Biochemist: The target is a DinB family protein from Sciscionella, with this sequence: MIGPALDDTAPDERTGLEAFLDEQRLELVTRVSGVSEEQARRALVPSATTLGGLVKHLTWVEQVWFSLHTARVPRERWPWPWPQEDHPDAGFRMTPDETVPGLLEAYRTECLRSKENAARHSLDAVFPDERFGSQVSLRWIYLHMIEETARHAGHADILREQLDGVRGEP

The starting minibinder is: MTLEESLKKGGPNNPELREFGHKKVREAIIKNGLDPDNMSFFDRQDFHYDHPELMDEWNAFAESLRQ

Structural biologist: Every structure and outcome here is a computed prediction, not a measurement.

Biochemist: Binder Y49 rests against target R72 and P128. Does Y49→E strengthen predicted binding?

Structural biologist: No, predicted binding gets much weaker. E49 finds no stable partner, the binder shifts, and its N13 loses a hydrogen bond to target W140. The ring probably helps seat the binder.

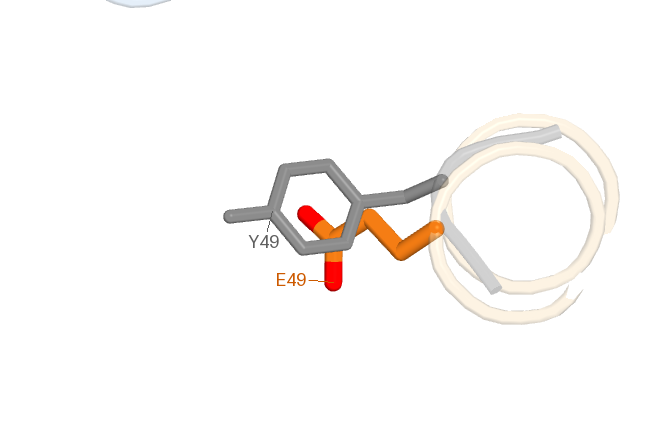
Y49→E, old side chain gray and new orange, with no target residue (otherwise blue) near enough to draw. In every panel, a dashed line is a polar contact in that particular model; some don't hold up in repeat predictions, and the text doesn't count them.

Biochemist: Binder R18 lies against target F132, while G21 and D46 graze target G133 and R72, respectively. True or false: R18→E + G21→A + D46→S changes binding very little.

Structural biologist: False; modelled binding deteriorates sharply, leaving no reliable placement. Reversing the charge at 18 may contribute, but the swaps can't be separated.

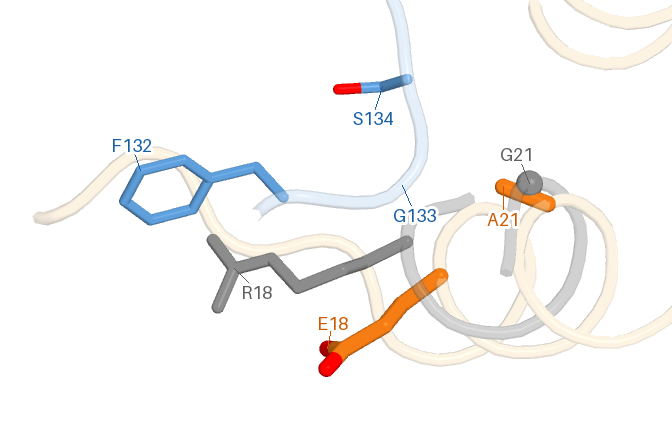
R18→E + G21→A, overlaid on the earlier pose, with target F132, G133 and S134.

Biochemist: Binder F41 contacts target V64 and L68, Y49 meets target R72 and P128, and D50 forms a salt bridge with that arginine. Is F41→N + Y49→H + D50→Y an upgrade?

Structural biologist: No, it's a large predicted downgrade, with no dependable pose. Losing hydrophobic surface and a charge pair together may be too costly.

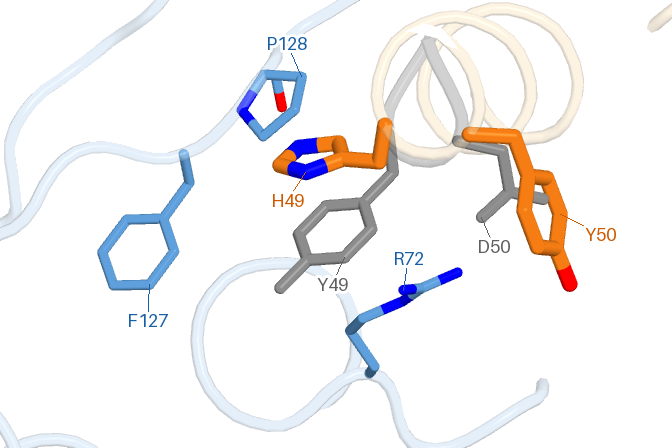
Y49→H + D50→Y, overlaid on the earlier pose, with target R72, F127 and P128.

Biochemist: Binder H22 hydrogen-bonds to the target backbone at E130, R131 and G133. Binder H48 touches target P128, and W58 covers target S134 and Q135. Does H22→R + H48→Y + W58→Y strengthen binding?

Structural biologist: No, computed binding weakens. Both tyrosines make contact, Y48 even bonding to target S134's backbone, but R22 keeps only the R131 bond. The lost backbone bonds may outweigh the gains, though no swap is isolated.

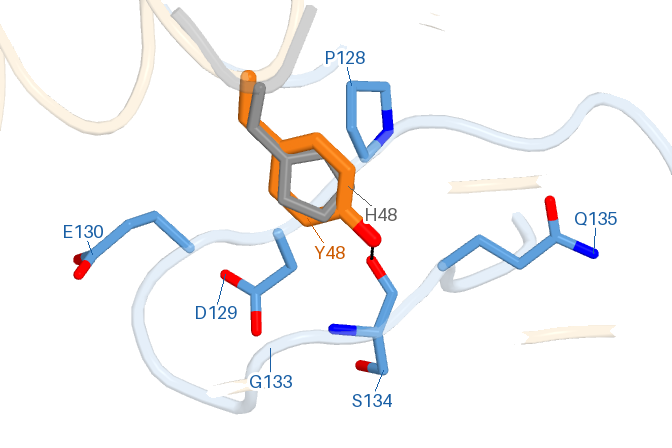
H48→Y with target P128, D129, E130 and S134.

Biochemist: Back to binder R18, against target F132. True or false: R18→N changes binding very little.

Structural biologist: False; predicted binding deteriorates greatly. N18 still touches F132, but binder contacts with target W140, V64 and W60 disappear as others form. Arginine's length or charge may matter.

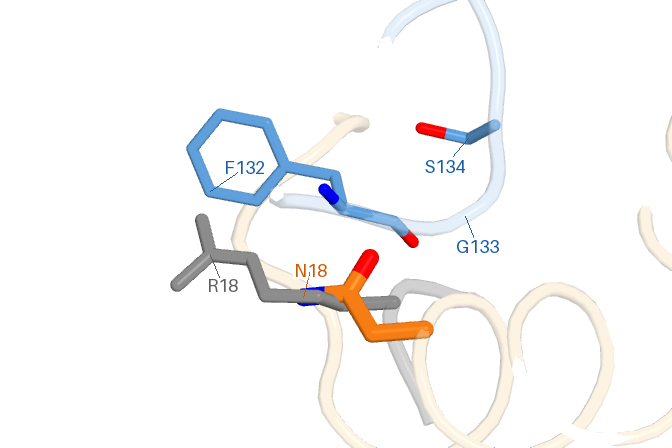
R18→N with target F132, G133 and S134.

Biochemist: Binder F41 sits on target V64 and L68. Is F41→L an upgrade?

Structural biologist: No, it's a predicted downgrade. L41 leans on target E130 and R131 instead, charged neighbours that probably suit a greasy side chain poorly.

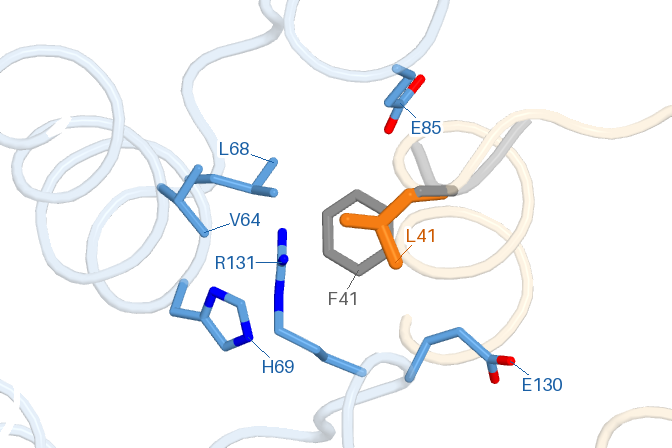
F41→L with target V64, L68, E130 and R131.

Biochemist: Binder N59 hydrogen-bonds to target Q135. Does N59→F strengthen binding?

Structural biologist: No, modelled binding gets far weaker, and the binder's position becomes uncertain. Phenylalanine can't replace that hydrogen bond, and its bulk may interfere.

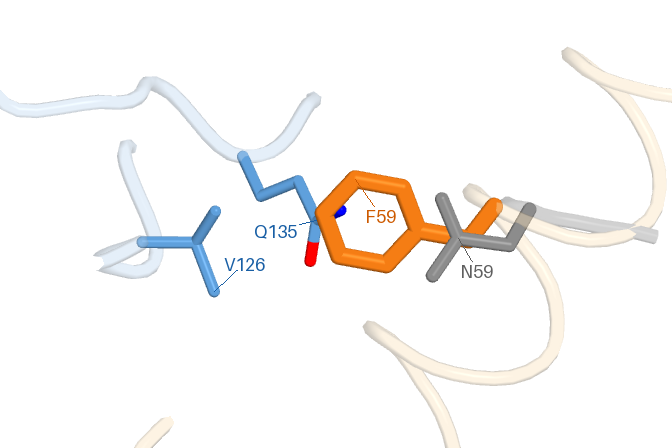
N59→F, overlaid on the earlier pose, with target V126 and Q135.

Biochemist: Binder V25 brushes target E130, F41 contacts target V64 and L68, and D46 skims target R72. True or false: V25→A + F41→S + D46→I changes binding very little.

Structural biologist: False; predicted binding improves, and this becomes the working design. S41 lightly touches target E85 and E130, while A25 and I46 hold no lasting contact. Binder H48 trades target P128 for D129, and H22 releases target F132 and G133. Serine may suit its polar surroundings, but no single swap earns the credit.

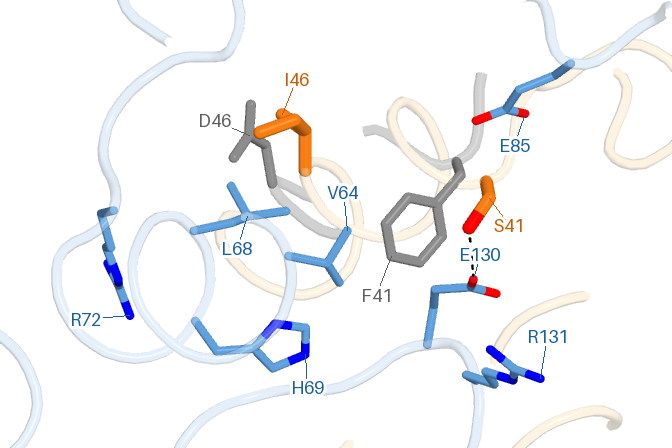
F41→S + D46→I with target V64, L68, R72, E85 and E130.

Biochemist: Binder R18 still meets target F132. Is R18→K an upgrade over the working design?

Structural biologist: No, it's a sideways move in the predictions, so R18 stays. Lysine keeps the F132 contact. Since asparagine does too yet fares badly, a long, positive side chain seems to be what counts.

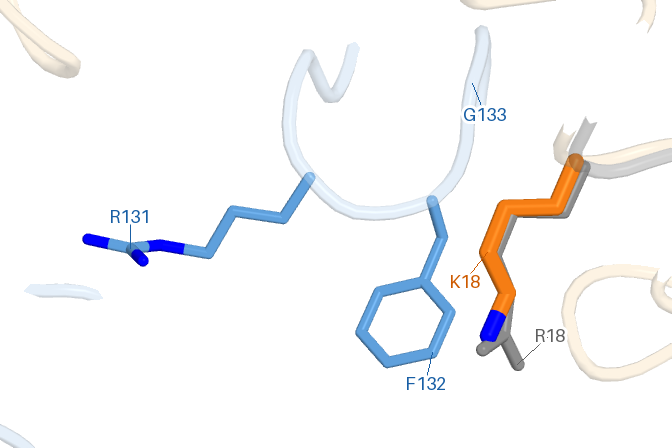
R18→K with target R131, F132 and G133.

Biochemist: Binder P12 nestles against target V136 and W140, R44 salt-bridges target E130, and H48 touches target D129 and E130. Does P12→G + R44→F + H48→R strengthen binding?

Structural biologist: No, expected binding is much weaker, with no trustworthy arrangement. Glycine may loosen the binder's loop, and phenylalanine can't pair with a negative charge.

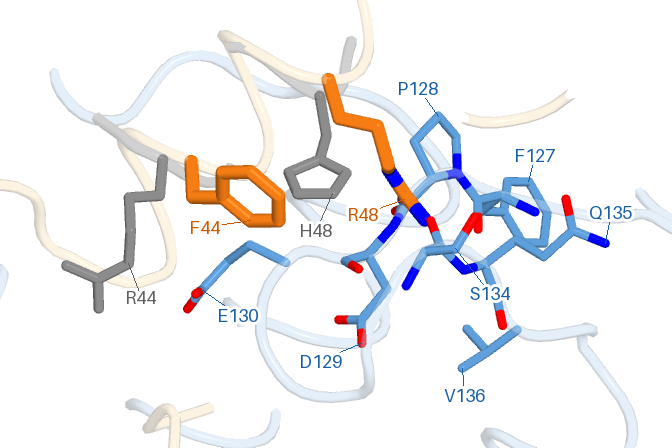
R44→F + H48→R, overlaid on the earlier pose, with target P128, D129 and E130.

Biochemist: Binder N13 bonds to target W140, and H48 lies along target D129 and E130. Binder Y49 now bonds to target L68's backbone, besides touching R72 and P128. True or false: N13→Q + H48→N + Y49→P changes binding very little.

Structural biologist: False; computed binding deteriorates severely, and no clear pose emerges. Proline may distort the binder's third helix, though the other swaps could also hurt.

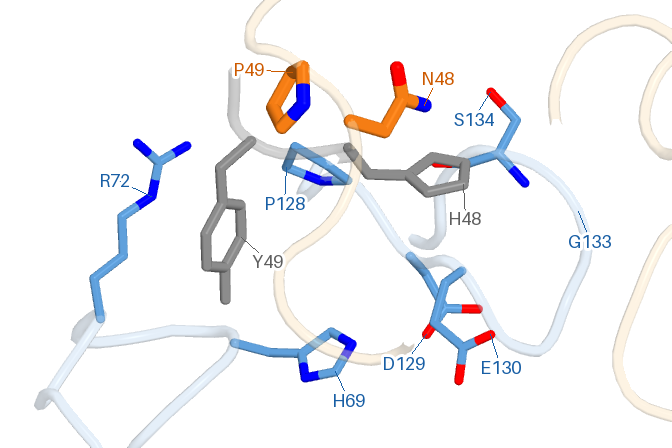
H48→N + Y49→P, overlaid on the earlier pose, with target R72, P128, D129 and E130.

Biochemist: Binder R44 pairs with target E130, L54 grazes target S134, and N59 bonds to target Q135. Is R44→H + L54→T + N59→D an upgrade?

Structural biologist: No, it's a steep predicted downgrade. H44 and T54 lack stable partners, while D59 salt-bridges target R72. The binder moves, its P12 and N13 leaving target W140. The altered charges may favor this different seating.

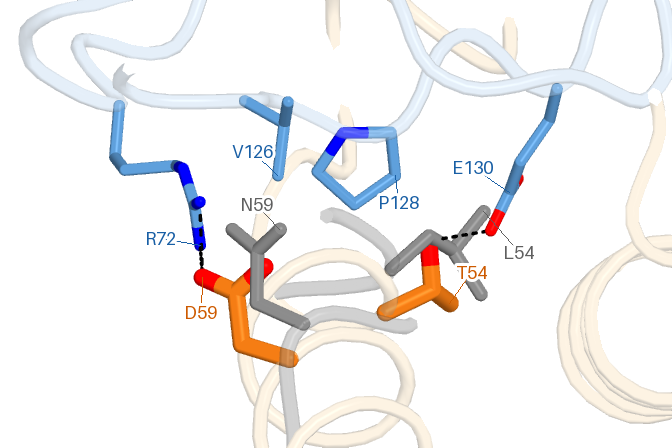
L54→T + N59→D, old binder overlaid on the new pose, with target R72, P128 and E130.

Biochemist: Binder P12 contacts target V136 and W140, H48 target D129 and E130, and Y49 target L68, R72 and P128. Does P12→W + H48→N + Y49→Q strengthen binding?

Structural biologist: No, predicted binding gets far weaker, and the binder can't be placed reliably. Tryptophan may crowd proline's niche, while glutamine lacks tyrosine's broad packing face.

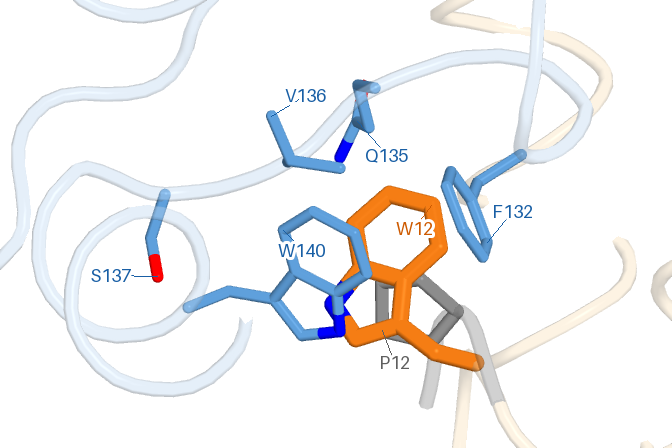
P12→W, overlaid on the earlier pose, with target F132, V136 and W140.

Biochemist: Binder Q45 touches target L68 and H69 and hydrogen-bonds to the target backbone at P128 and E130. True or false: Q45→Y changes binding very little.

Structural biologist: False; modelled binding deteriorates sharply, without a convincing pose. Glutamine's slim amide bridges separate stretches of the target, which a bulky ring probably cannot do.

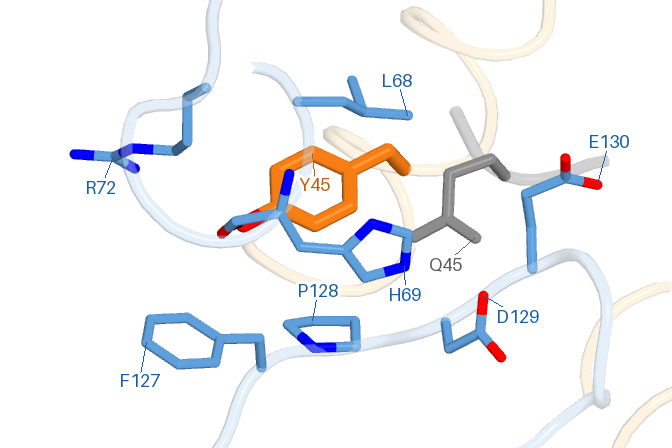
Q45→Y with target L68, H69, P128 and E130.

Biochemist: Binder F42 lies against target L68, R75 and W82, R44 pairs with target E130, and Q45 makes that bridge. Is F42→L + R44→N + Q45→V an upgrade?

Structural biologist: No, it's a major predicted downgrade, and the placement is unclear. The shorter side chains likely sacrifice packing, the salt bridge and backbone bonds together.

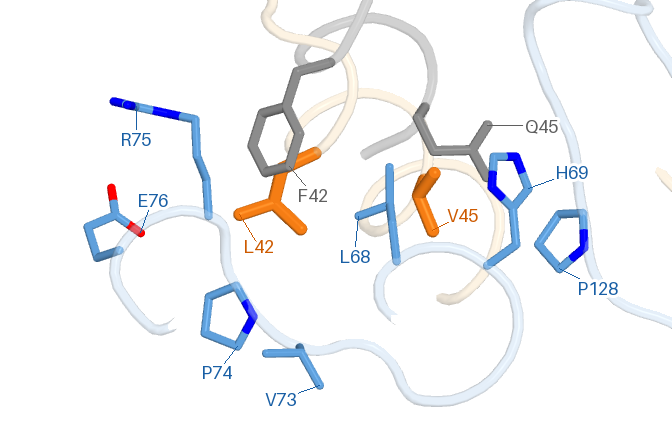
F42→L + Q45→V with target L68, H69, R75 and P128.

Biochemist: Take binder F42 alone, on target L68, R75 and W82. Does F42→Y strengthen binding?

Structural biologist: Yes, it strengthens predicted binding and joins the working design. Y42 fits against target L68, P74, R75 and W78 and hydrogen-bonds to R75's backbone. Binder D50 regains its salt bridge to target R72, and Y49 gains a bond to target H69's backbone. The added hydroxyl probably anchors the ring while preserving its packing.

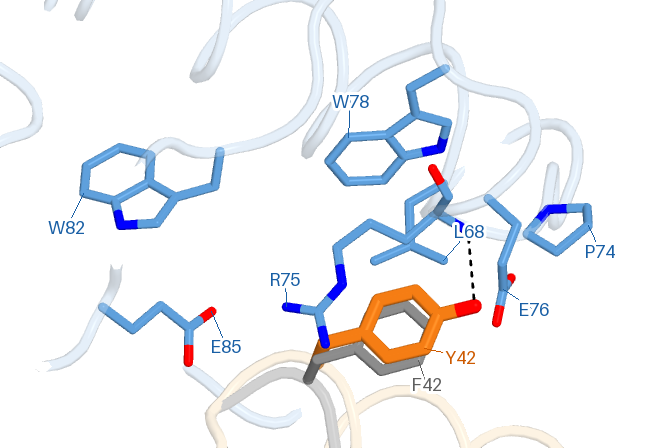
F42→Y with target L68, P74, R75, W78 and W82.

Biochemist: Binder I46 only brushes target L68 and R72. True or false: I46→Q changes binding very little.

Structural biologist: False; predicted binding deteriorates greatly, so I46 stays. Q46 has no steady partner, and binder Q45 and Y49 lose their hydrogen bonds to target H69. Isoleucine may help position its neighbours; its own light contacts don't explain so large an effect.

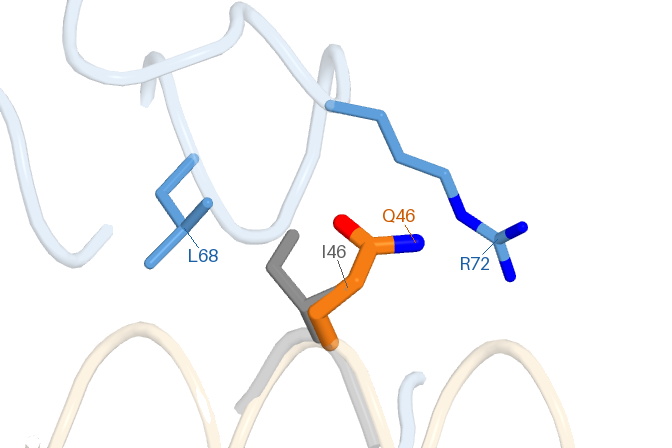
I46→Q with target L68 and R72.

Biochemist: Which design comes out best overall?

Structural biologist: The one carrying V25→A + F41→S + F42→Y + D46→I. It has a confidently modelled interface and is predicted to bind better than the start: MTLEESLKKGGPNNPELREFGHKKAREAIIKNGLDPDNMSSYDRQIFHYDHPELMDEWNAFAESLRQ

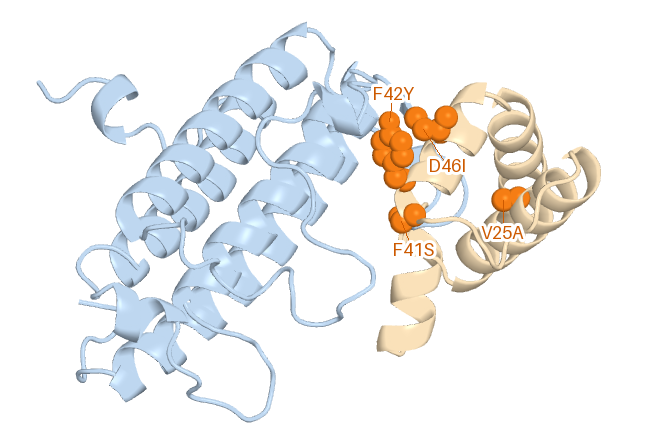
The final complex, target pale blue and binder pale orange, with side chains that differ from the start as orange spheres.

Biochemist: So what does this target want from a binder?

Structural biologist: The predictions favor a third helix that links the target's L68–W78 stretch to its P128–R131 stretch. On the binder, that means tyrosines at 42 and 49 for packing and backbone hydrogen bonds, glutamine at 45 as the bridge, and R44 and D50 opposite target E130 and R72. The best design also has isoleucine at 46 and a small, polar serine at 41, which ends up bonding to target E130 and R131.

Around that core, they favor a long, positive side chain at binder 18 against target F132, H22 bonding to the target's loop backbone, P12 and N13 at target W140, and W58 and N59 at target Q135. Several of these change only in groups, so their individual importance is less certain.

They disfavor bulky rings in place of the binder's amides at 45 and 59, as well as glutamate at 49, asparagine at 18, leucine at 41 and glutamine at 46.